The target was a barstar family protein from Actinomycetes. Its binding site was a mostly helical surface, with a few loop residues, where hydrophobic side chains lay among acidic and basic ones.

Target sequence: MWWRERQSEPNSWARCSSQGREFWLNWAREGTNPYGPDPEPGTTYHLDGRHVTDVPAFHCALGEAVNGPGGYFGHDLSAVVDCLRGGYGAEPPFTLVWHDADVARVARTCLGVTPWRDRRPPTFEELLAFLAENGVDVRIA

Starting binder, a nanobody (VHH): QLQLVESGGGLVQAGGSMRLSCAASRNIKYYYVGWHRQAPGKQRELVAKIFLGLTEYADSVKGRFTISRDNTKNTVYLQMNSLKVEDTAVYYCAAEYIDGDEEYWGQGTQVTVSS

Modelled complex:
Amino acid sequence: MWWRERQSEPNSWARCSSQGREFWLNWAREGTNPYGPDPEPGTTYHLDGRHVTDVPAFHCALGEAVNGPGGYFGHDLSAVVDCLRGGYGAEPPFTLVWHDADVARVARTCLGVTPWRDRRPPTFEELLAFLAENGVDVRIA
Amino acid sequence: QLQLVESGGGLVQAGGSMRLSCAASRNIKYYYVGWHRQAPGKQRELVAKIFLGLTEYADSVKGRFTISRDNTKNTVYLQMNSLKVEDTAVYYCAAEYIDGDEEYWGQGTQVTVSS
């Protein structure tokens, strides 16, 4: 499928299961990527939230928001922190316009179970707080 | 690894107040930090949690307990007001990195509320 072909369209991961989206992220991470210099601080990026129904989807959409179709910007939040240090397409401060954010906000299972039990992704609100703490100005659209 | 040390427990009369502290051995900025309690013969229950200023409380303590943190001291507090006998328990501090695998637990501090 997409792992056997180059790039080219956004949201190719969207029709995949969560596991398929994780494979997509691994593919995106391992792709040859001579990203140029990061854009100037204060750049605005647009996240397509229409398909952000789970945590892998968030990472897929974020990678494509920053680096275009097939782009990568972290496969988990630790990796996102590393990317935010620069050299991966964006460096704080920057603005992230999250389109159709209600998809993630209302998908109670998007971010998994409660944080006190097993491995779990953050809730939508916790994710926004994390991004803001890292100098990402998230605007809901 | 992250070390958590609770303090501030003890004996208090019903209606009184008490503040628990949870000191962390390193920066806990991106950790969920919560207070749990376990009364004799009961299951451990979440009391309050905090992450980057976001707080949640068990229904049984809403309006009486306040969780907060001091970033300069890597410490999370539980202010307990209007204490009831049923608040008697061992209180545990727990922490987990936002998308991490491991939970870290303190050894607990006893809170006893007498009538």

Residues are numbered sequentially along each chain, not by an antibody scheme. All structures and effects on binding described here were computed, and none was measured in a laboratory.

In the starting complex, the binder's CDR1 and CDR2 loops met a helical stretch of the target bearing E125, E126, A129, F130, E133 and N134. CDR3 reached target D76, L77, R119 and F130, while binder Y32, H36, L46 and K49 gathered around target W116. Each trial made one or two replacements in the current lead, the best design up to that point.

## Trial 1: F51N

Carrying F51N, the binder was predicted to bind far worse than the current lead. In CDR2, F51 had rested against target E126, whereas the variant could not be placed reliably. A small polar amide probably could not supply the broad packing surface of the ring.

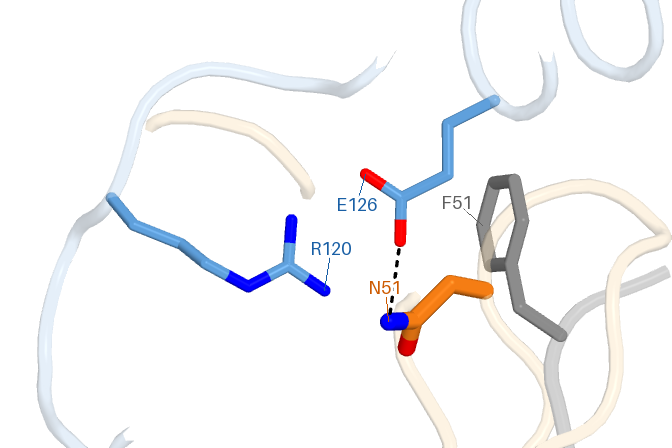
F51N near target R120 and E126, with the old side chain in gray, the new one in orange and target residues in blue. Each close-up shows one of several predicted models, with close polar atoms joined by dashes; some don't hold up in repeat predictions, and the text doesn't count them.

## Trial 2: K29S/E103Y

When K29S/E103Y was assessed, the binder performed like the current lead in the prediction, and the pair was not kept. In CDR1, serine gave up the salt bridge from K29 to target E133. In CDR3, E103 had only grazed target W116 and R117, and tyrosine found no lasting contact. A new salt bridge between binder E56 and target R120 may have offset the lost one.

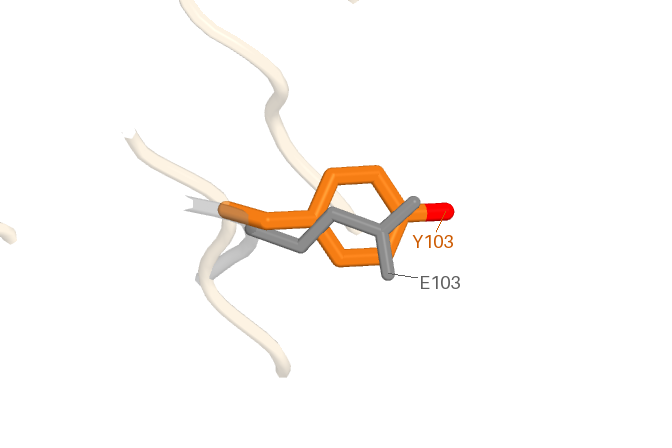
E103Y, with the old binder laid onto the new pose and no target residue close enough to draw.

## Trial 3: F51R/E103F

With F51R/E103F, modelled binding to the target dropped. No dependable pose emerged, so the new contacts were unknown. Losing the packing of binder F51 on target E126 seemed a likelier cause than changing the peripheral binder E103, but the trial did not separate the two.

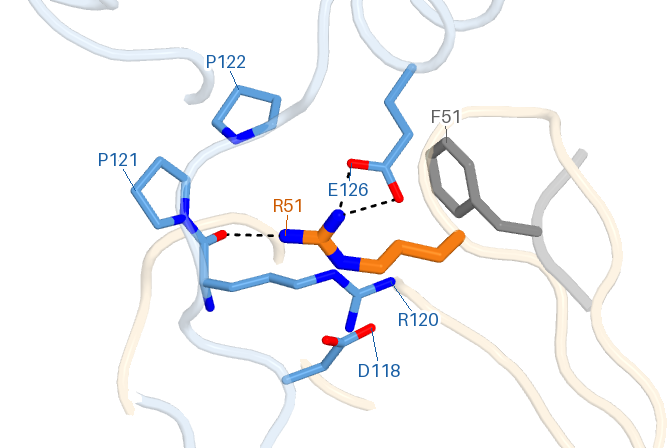
F51R with target D118, R120, P121, P122 and E126.

## Trial 4: F51K

Under F51K, the predicted interface became neither stronger nor weaker, and the lead stayed unchanged. The lysine formed salt bridges with target D118 and E126, although it lay near the positive target R120. The pose shifted: binder K29 left target E133, binder Y30 moved from target F130 to S78 and D82, and binder L52 reached target L77. A similar outcome can thus conceal a different set of contacts.

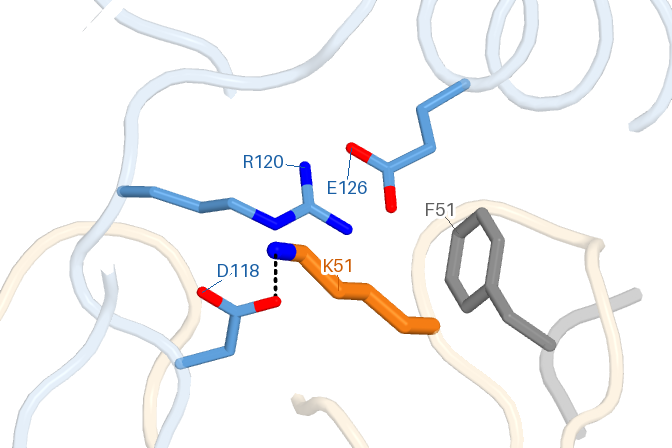
F51K with target D118, R120 and E126.

## Trial 5: F51Y

The binder carrying F51Y was expected to bind worse than the current lead. Tyrosine adds only a hydroxyl to the ring that had lain against target E126, yet the variant had no trustworthy pose. The hydroxyl may have been hard to accommodate, though no contacts were available to confirm this.

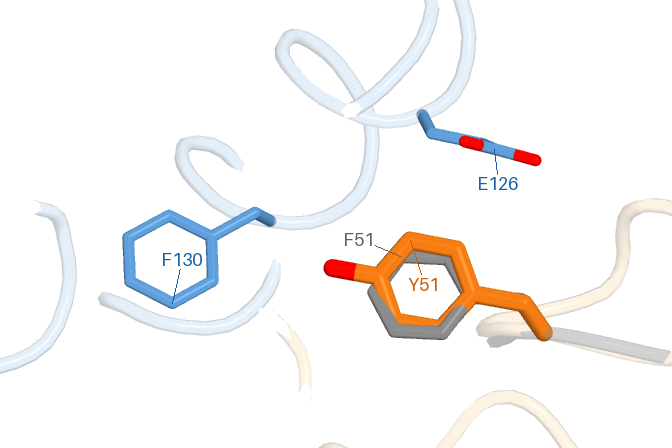
F51Y laid onto the earlier design's pose, with target E126 and F130.

## Trial 6: Y32N

Assessed with Y32N, the binder outperformed the current lead in predicted binding, and the replacement was carried forward. This CDR1 tyrosine had touched target W116 and E126, donating a hydrogen bond to the latter. Asparagine kept only the W116 contact. Meanwhile, binder I98 gained packing on target E126, and binder L52 lost it on target F130. The smaller side chain may have let CDR3 settle against the helix, outweighing the lost hydrogen bond.

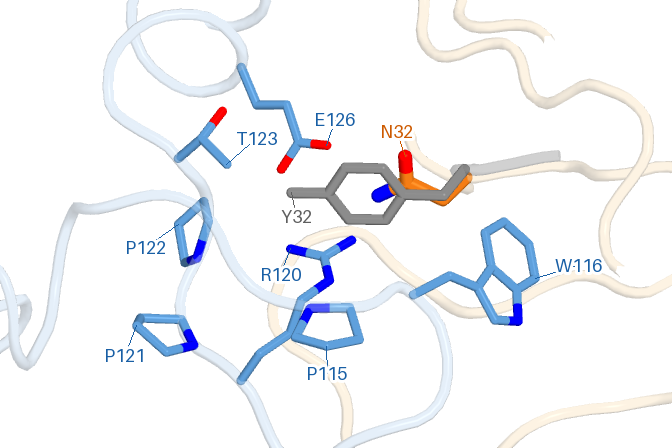
Y32N with target P115, W116, R120, P121, P122, T123 and E126.

## Trial 7: I98L

When I98L was tried, computed binding fell sharply. In CDR3, I98 had nestled against target L77, P122 and E126, and the leucine variant found no reliable placement. The two side chains share size and hydrophobic character but branch at different carbons, suggesting that this spot was sensitive to shape.

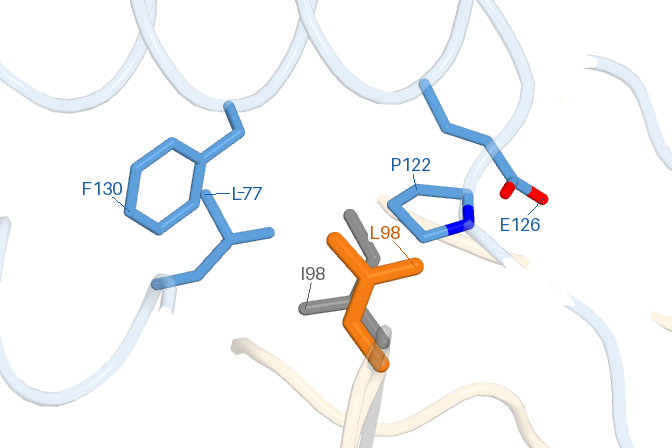
I98L with target L77, P122, E126 and F130.

## Trial 8: D99N

Under D99N, the modelled interface became weaker. In CDR3, D99 had sat close to target D76, so removing its charge might have relieved a repulsion. However, it had also packed against target L77 and hydrogen-bonded to that residue's backbone. Asparagine merely brushed target D76, L77 and S78. The backbone bond apparently mattered more than the repulsion, and new packing of binder I98 on target F130 did not compensate.

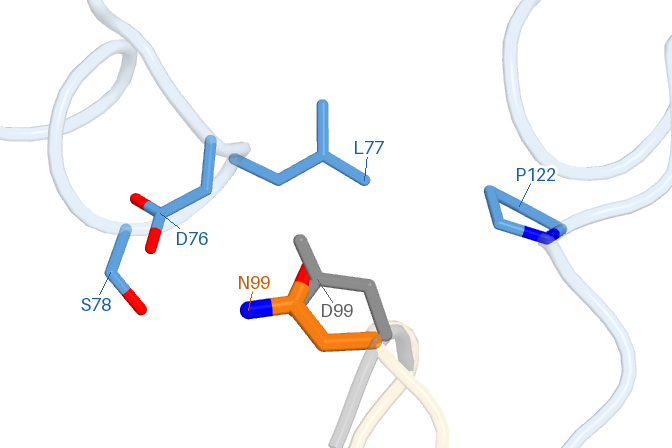
D99N with target D76, L77, S78 and P122.

## Trial 9: N32E

Carrying N32E, the binder was predicted to bind much less well than the current lead. Binder N32 had leaned on target W116, while the variant's pose was uncertain. Glutamate is longer and negatively charged, and it may have been repelled by nearby target E126.

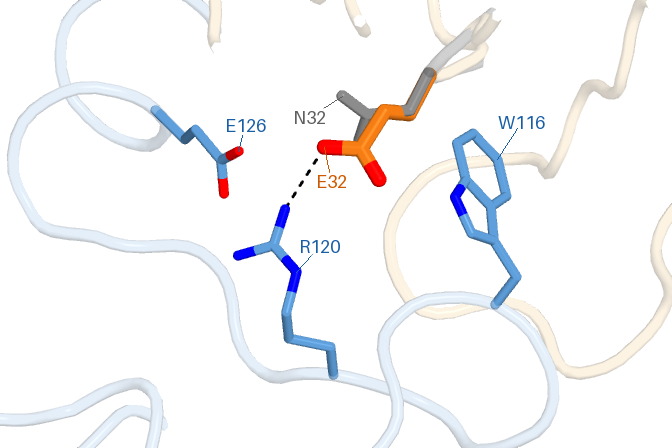
N32E with target W116, R120 and E126.

## Trial 10: Y30F/G100Q

With Y30F/G100Q, the binder outperformed the current lead in the prediction, and both replacements were kept. In CDR1, Y30 had packed against target F130 and hydrogen-bonded to target N134. Phenylalanine lost that bond but touched both F130 and E133 of the target. In CDR3, G100 had made no steady contact, and glutamine lightly touched target S78 and R119. Binder I98 also gained target F130, while binder L54 lost target A129. This trial alone could not assign the gain to either replacement.

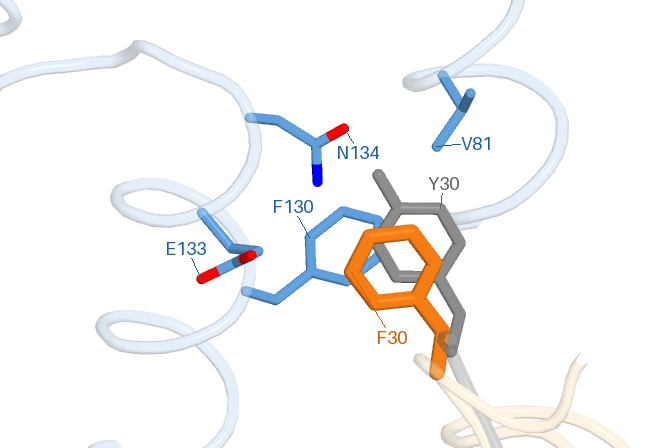
Y30F with target V81, F130, E133 and N134.

## Trial 11: Y97R

When Y97R was tried, predicted binding dropped steeply. The CDR3 tyrosine had rested on target S78, which arginine hardly reached. Binder F51 and I98 both lost their packing on target F130 as well, so the ring may have helped hold neighbouring hydrophobic contacts in place.

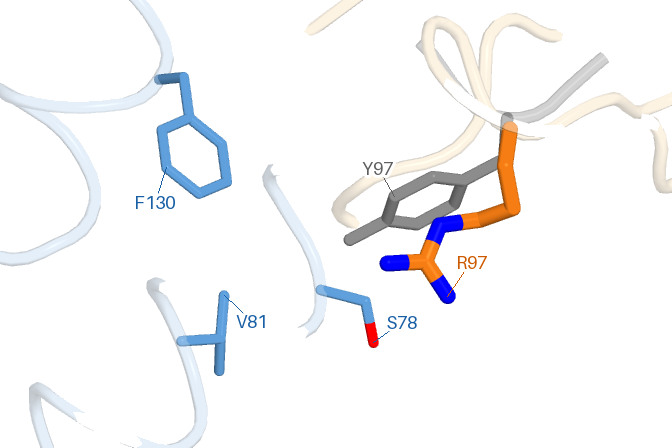
Y97R with target S78, V81 and F130.

## Trial 12: N32F

Under N32F, the computed interface weakened. In the current lead, binder N32 formed a hydrogen bond with target R120. Phenylalanine instead packed against target E126, while binder I98 lost that same contact and binder D101 stopped packing on target R119. Like the original tyrosine, a ring here seemed to compete with CDR3 for room.

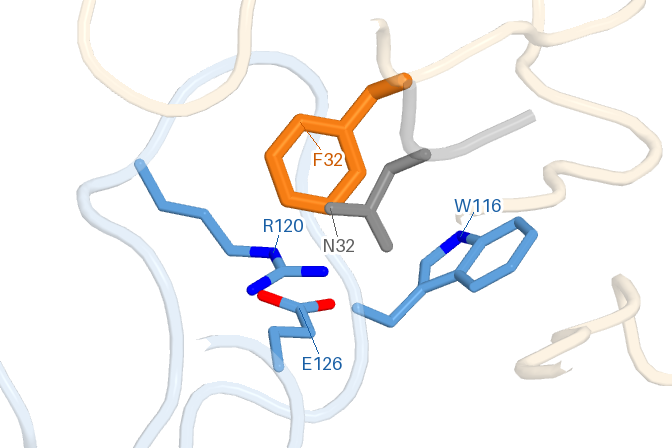
N32F with target W116, R120 and E126.

## Trial 13: D99R

Carrying D99R, the binder was expected to bind far worse than the current lead. Binder D99 had held target L77 through packing and a hydrogen bond, and had made a backbone hydrogen bond with target R119. Arginine might have paired with target D76, but no credible pose resulted. Its long, positive side chain probably could not replace a short hydrogen-bond acceptor.

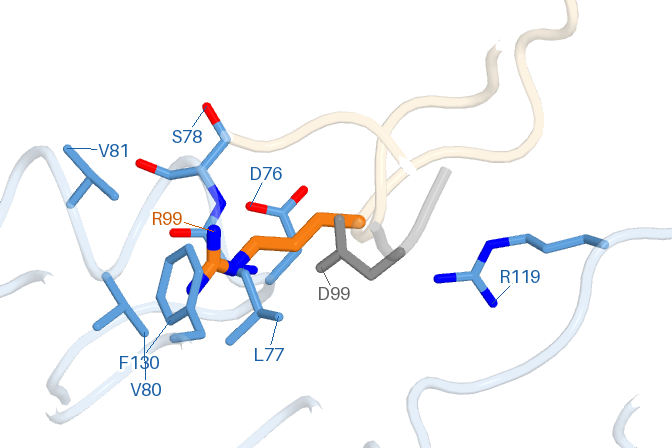
D99R laid onto the earlier design's pose, with target D76, L77, S78, V80, V81, R119 and F130.

## Trial 14: D99S

Assessed with D99S, the binder underperformed the current lead by a wide predicted margin. It could not be placed with confidence. Serine removed the like charge beside target D76 without adding bulk, but it was perhaps too short, or too weak an acceptor, to engage the backbone of target L77 as aspartate had.

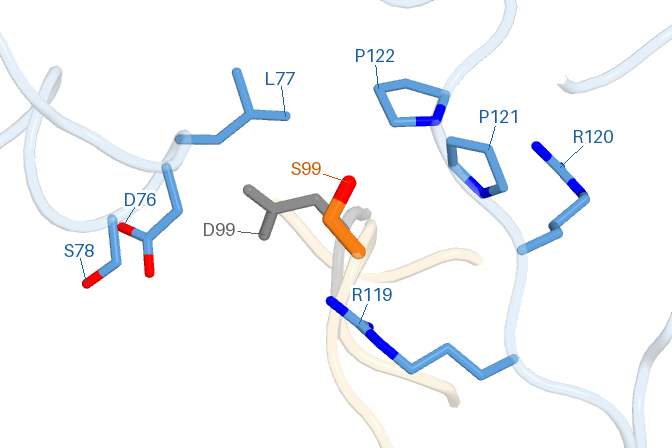
D99S with target D76, L77, S78, R119, R120, P121 and P122.

## Trial 15: N32L/K49S

With N32L/K49S, modelled binding declined. Leucine exchanged the hydrogen bond from binder N32 to target R120 for packing on target W116. In CDR2, serine removed the positive charge of K49 from beside target R120 but scarcely touched W116. Binder I98 also lost target F130. Either replacement, or both, could have caused the decline.

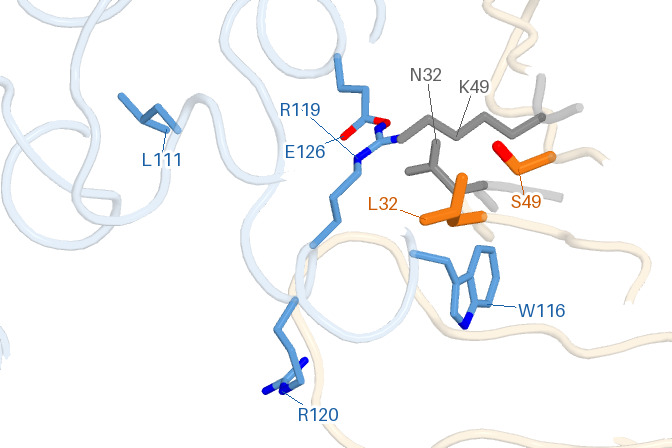
N32L/K49S with target L111, W116, R119, R120 and E126.

## Trial 16: F30Y

Under F30Y, the predicted interface stayed about as strong, and F30 was retained. Tyrosine regained its hydrogen bond to target N134 and kept target F130 but lost E133. Binder L54 recovered target A129, while binder I98 lost target F130 and binder D101 lost its salt bridge to target R119. Because this reversal left binder Q100 in place, it hinted that G100Q had contributed to the earlier gain, although the glutamine's slight contacts did not explain how.

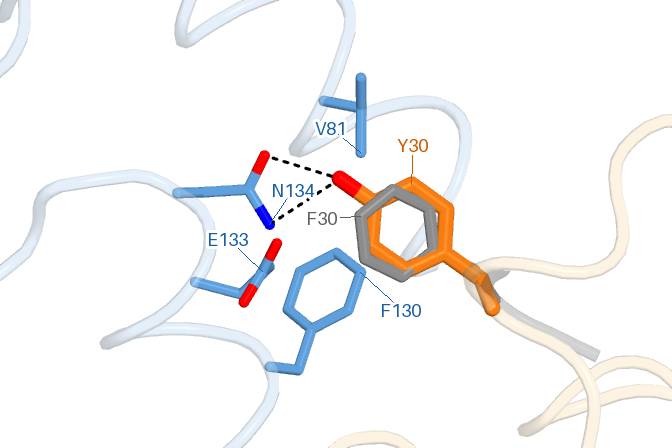
F30Y with target V81, F130, E133 and N134.

## Trial 17: L52T/D99N

The binder carrying L52T/D99N was predicted to bind far worse than the current lead. In CDR2, L52 had covered target A129 and E133, while binder D99 had gripped target L77. The variant had no reliable pose. D99N alone had hurt an earlier lead less severely, so the smaller, more polar threonine probably added to the damage, though it was not tested alone.

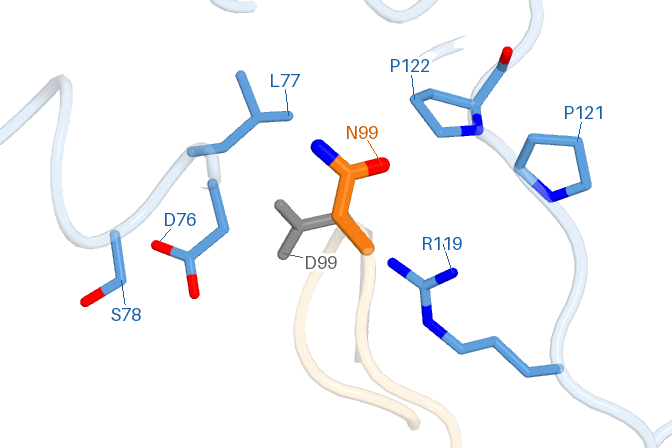
D99N laid onto the earlier design's pose, with target D76, L77, S78, R119, P121 and P122.

## Trial 18: E96R

When E96R was assessed, the binder outperformed the current lead in computed binding, and the replacement was kept. In CDR3, E96 had only skimmed target R119. Arginine lay against target W116, and binder framework residue L46 regained contact with the same tryptophan. Arginine's long chain and flat, charged tip suit an aromatic ring, which may explain why it helped despite the target's nearby arginines.

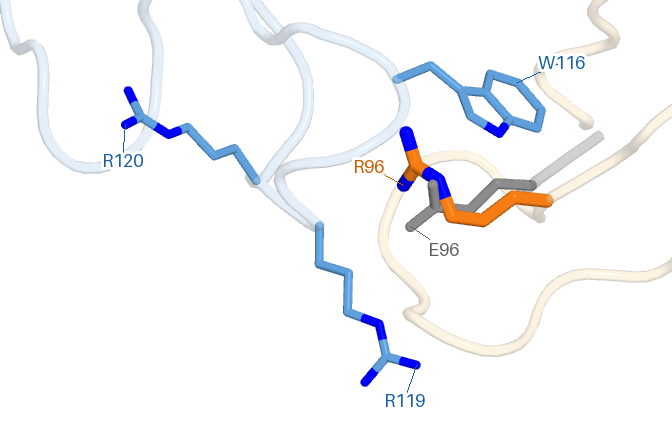
E96R with target W116, R119 and R120.

## The final design and what the target favored

The best design overall carried Y30F/Y32N/E96R/G100Q. It was predicted to bind far better than the start, with moderate confidence in its modelled interface.

Final sequence: QLQLVESGGGLVQAGGSMRLSCAASRNIKFYNVGWHRQAPGKQRELVAKIFLGLTEYADSVKGRFTISRDNTKNTVYLQMNSLKVEDTAVYYCAARYIDQDEEYWGQGTQVTVSS

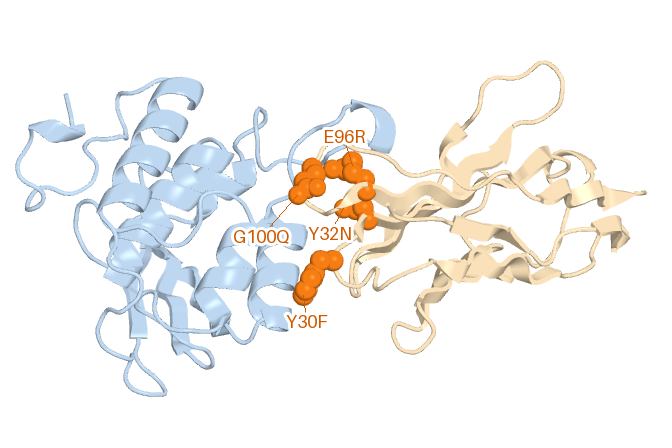
The whole final complex, with the target in pale blue, the binder in pale orange and the side chains that differ from the start as orange spheres.

The predictions favored a binder that enclosed target W116, here with N32, H36, L46, K49, A94 and R96. Arginine was preferred to glutamate at binder position 96. Position 32 did best with small, neutral, polar asparagine, while aromatic rings and especially glutamate fared worse.

Along the target helix from E125 to N134, the predictions favored hydrophobic packing from binder F30, F51, L52, L54 and I98. Position 30 accepted either phenylalanine or tyrosine. Position 51 favored phenylalanine over tyrosine or asparagine, and lysine matched it only with a shifted pose. The salt bridge from binder K29 to target E133 appeared replaceable.

Around target L77 and S78, the predictions favored keeping binder Y97, I98 and D99: an aromatic ring, a beta-branched hydrophobic side chain, and a short carboxylate bonded to the target backbone. The changes to avoid there were arginine in place of the ring, even the conservative swap of isoleucine for leucine, and removing the aspartate merely because a like charge lay nearby.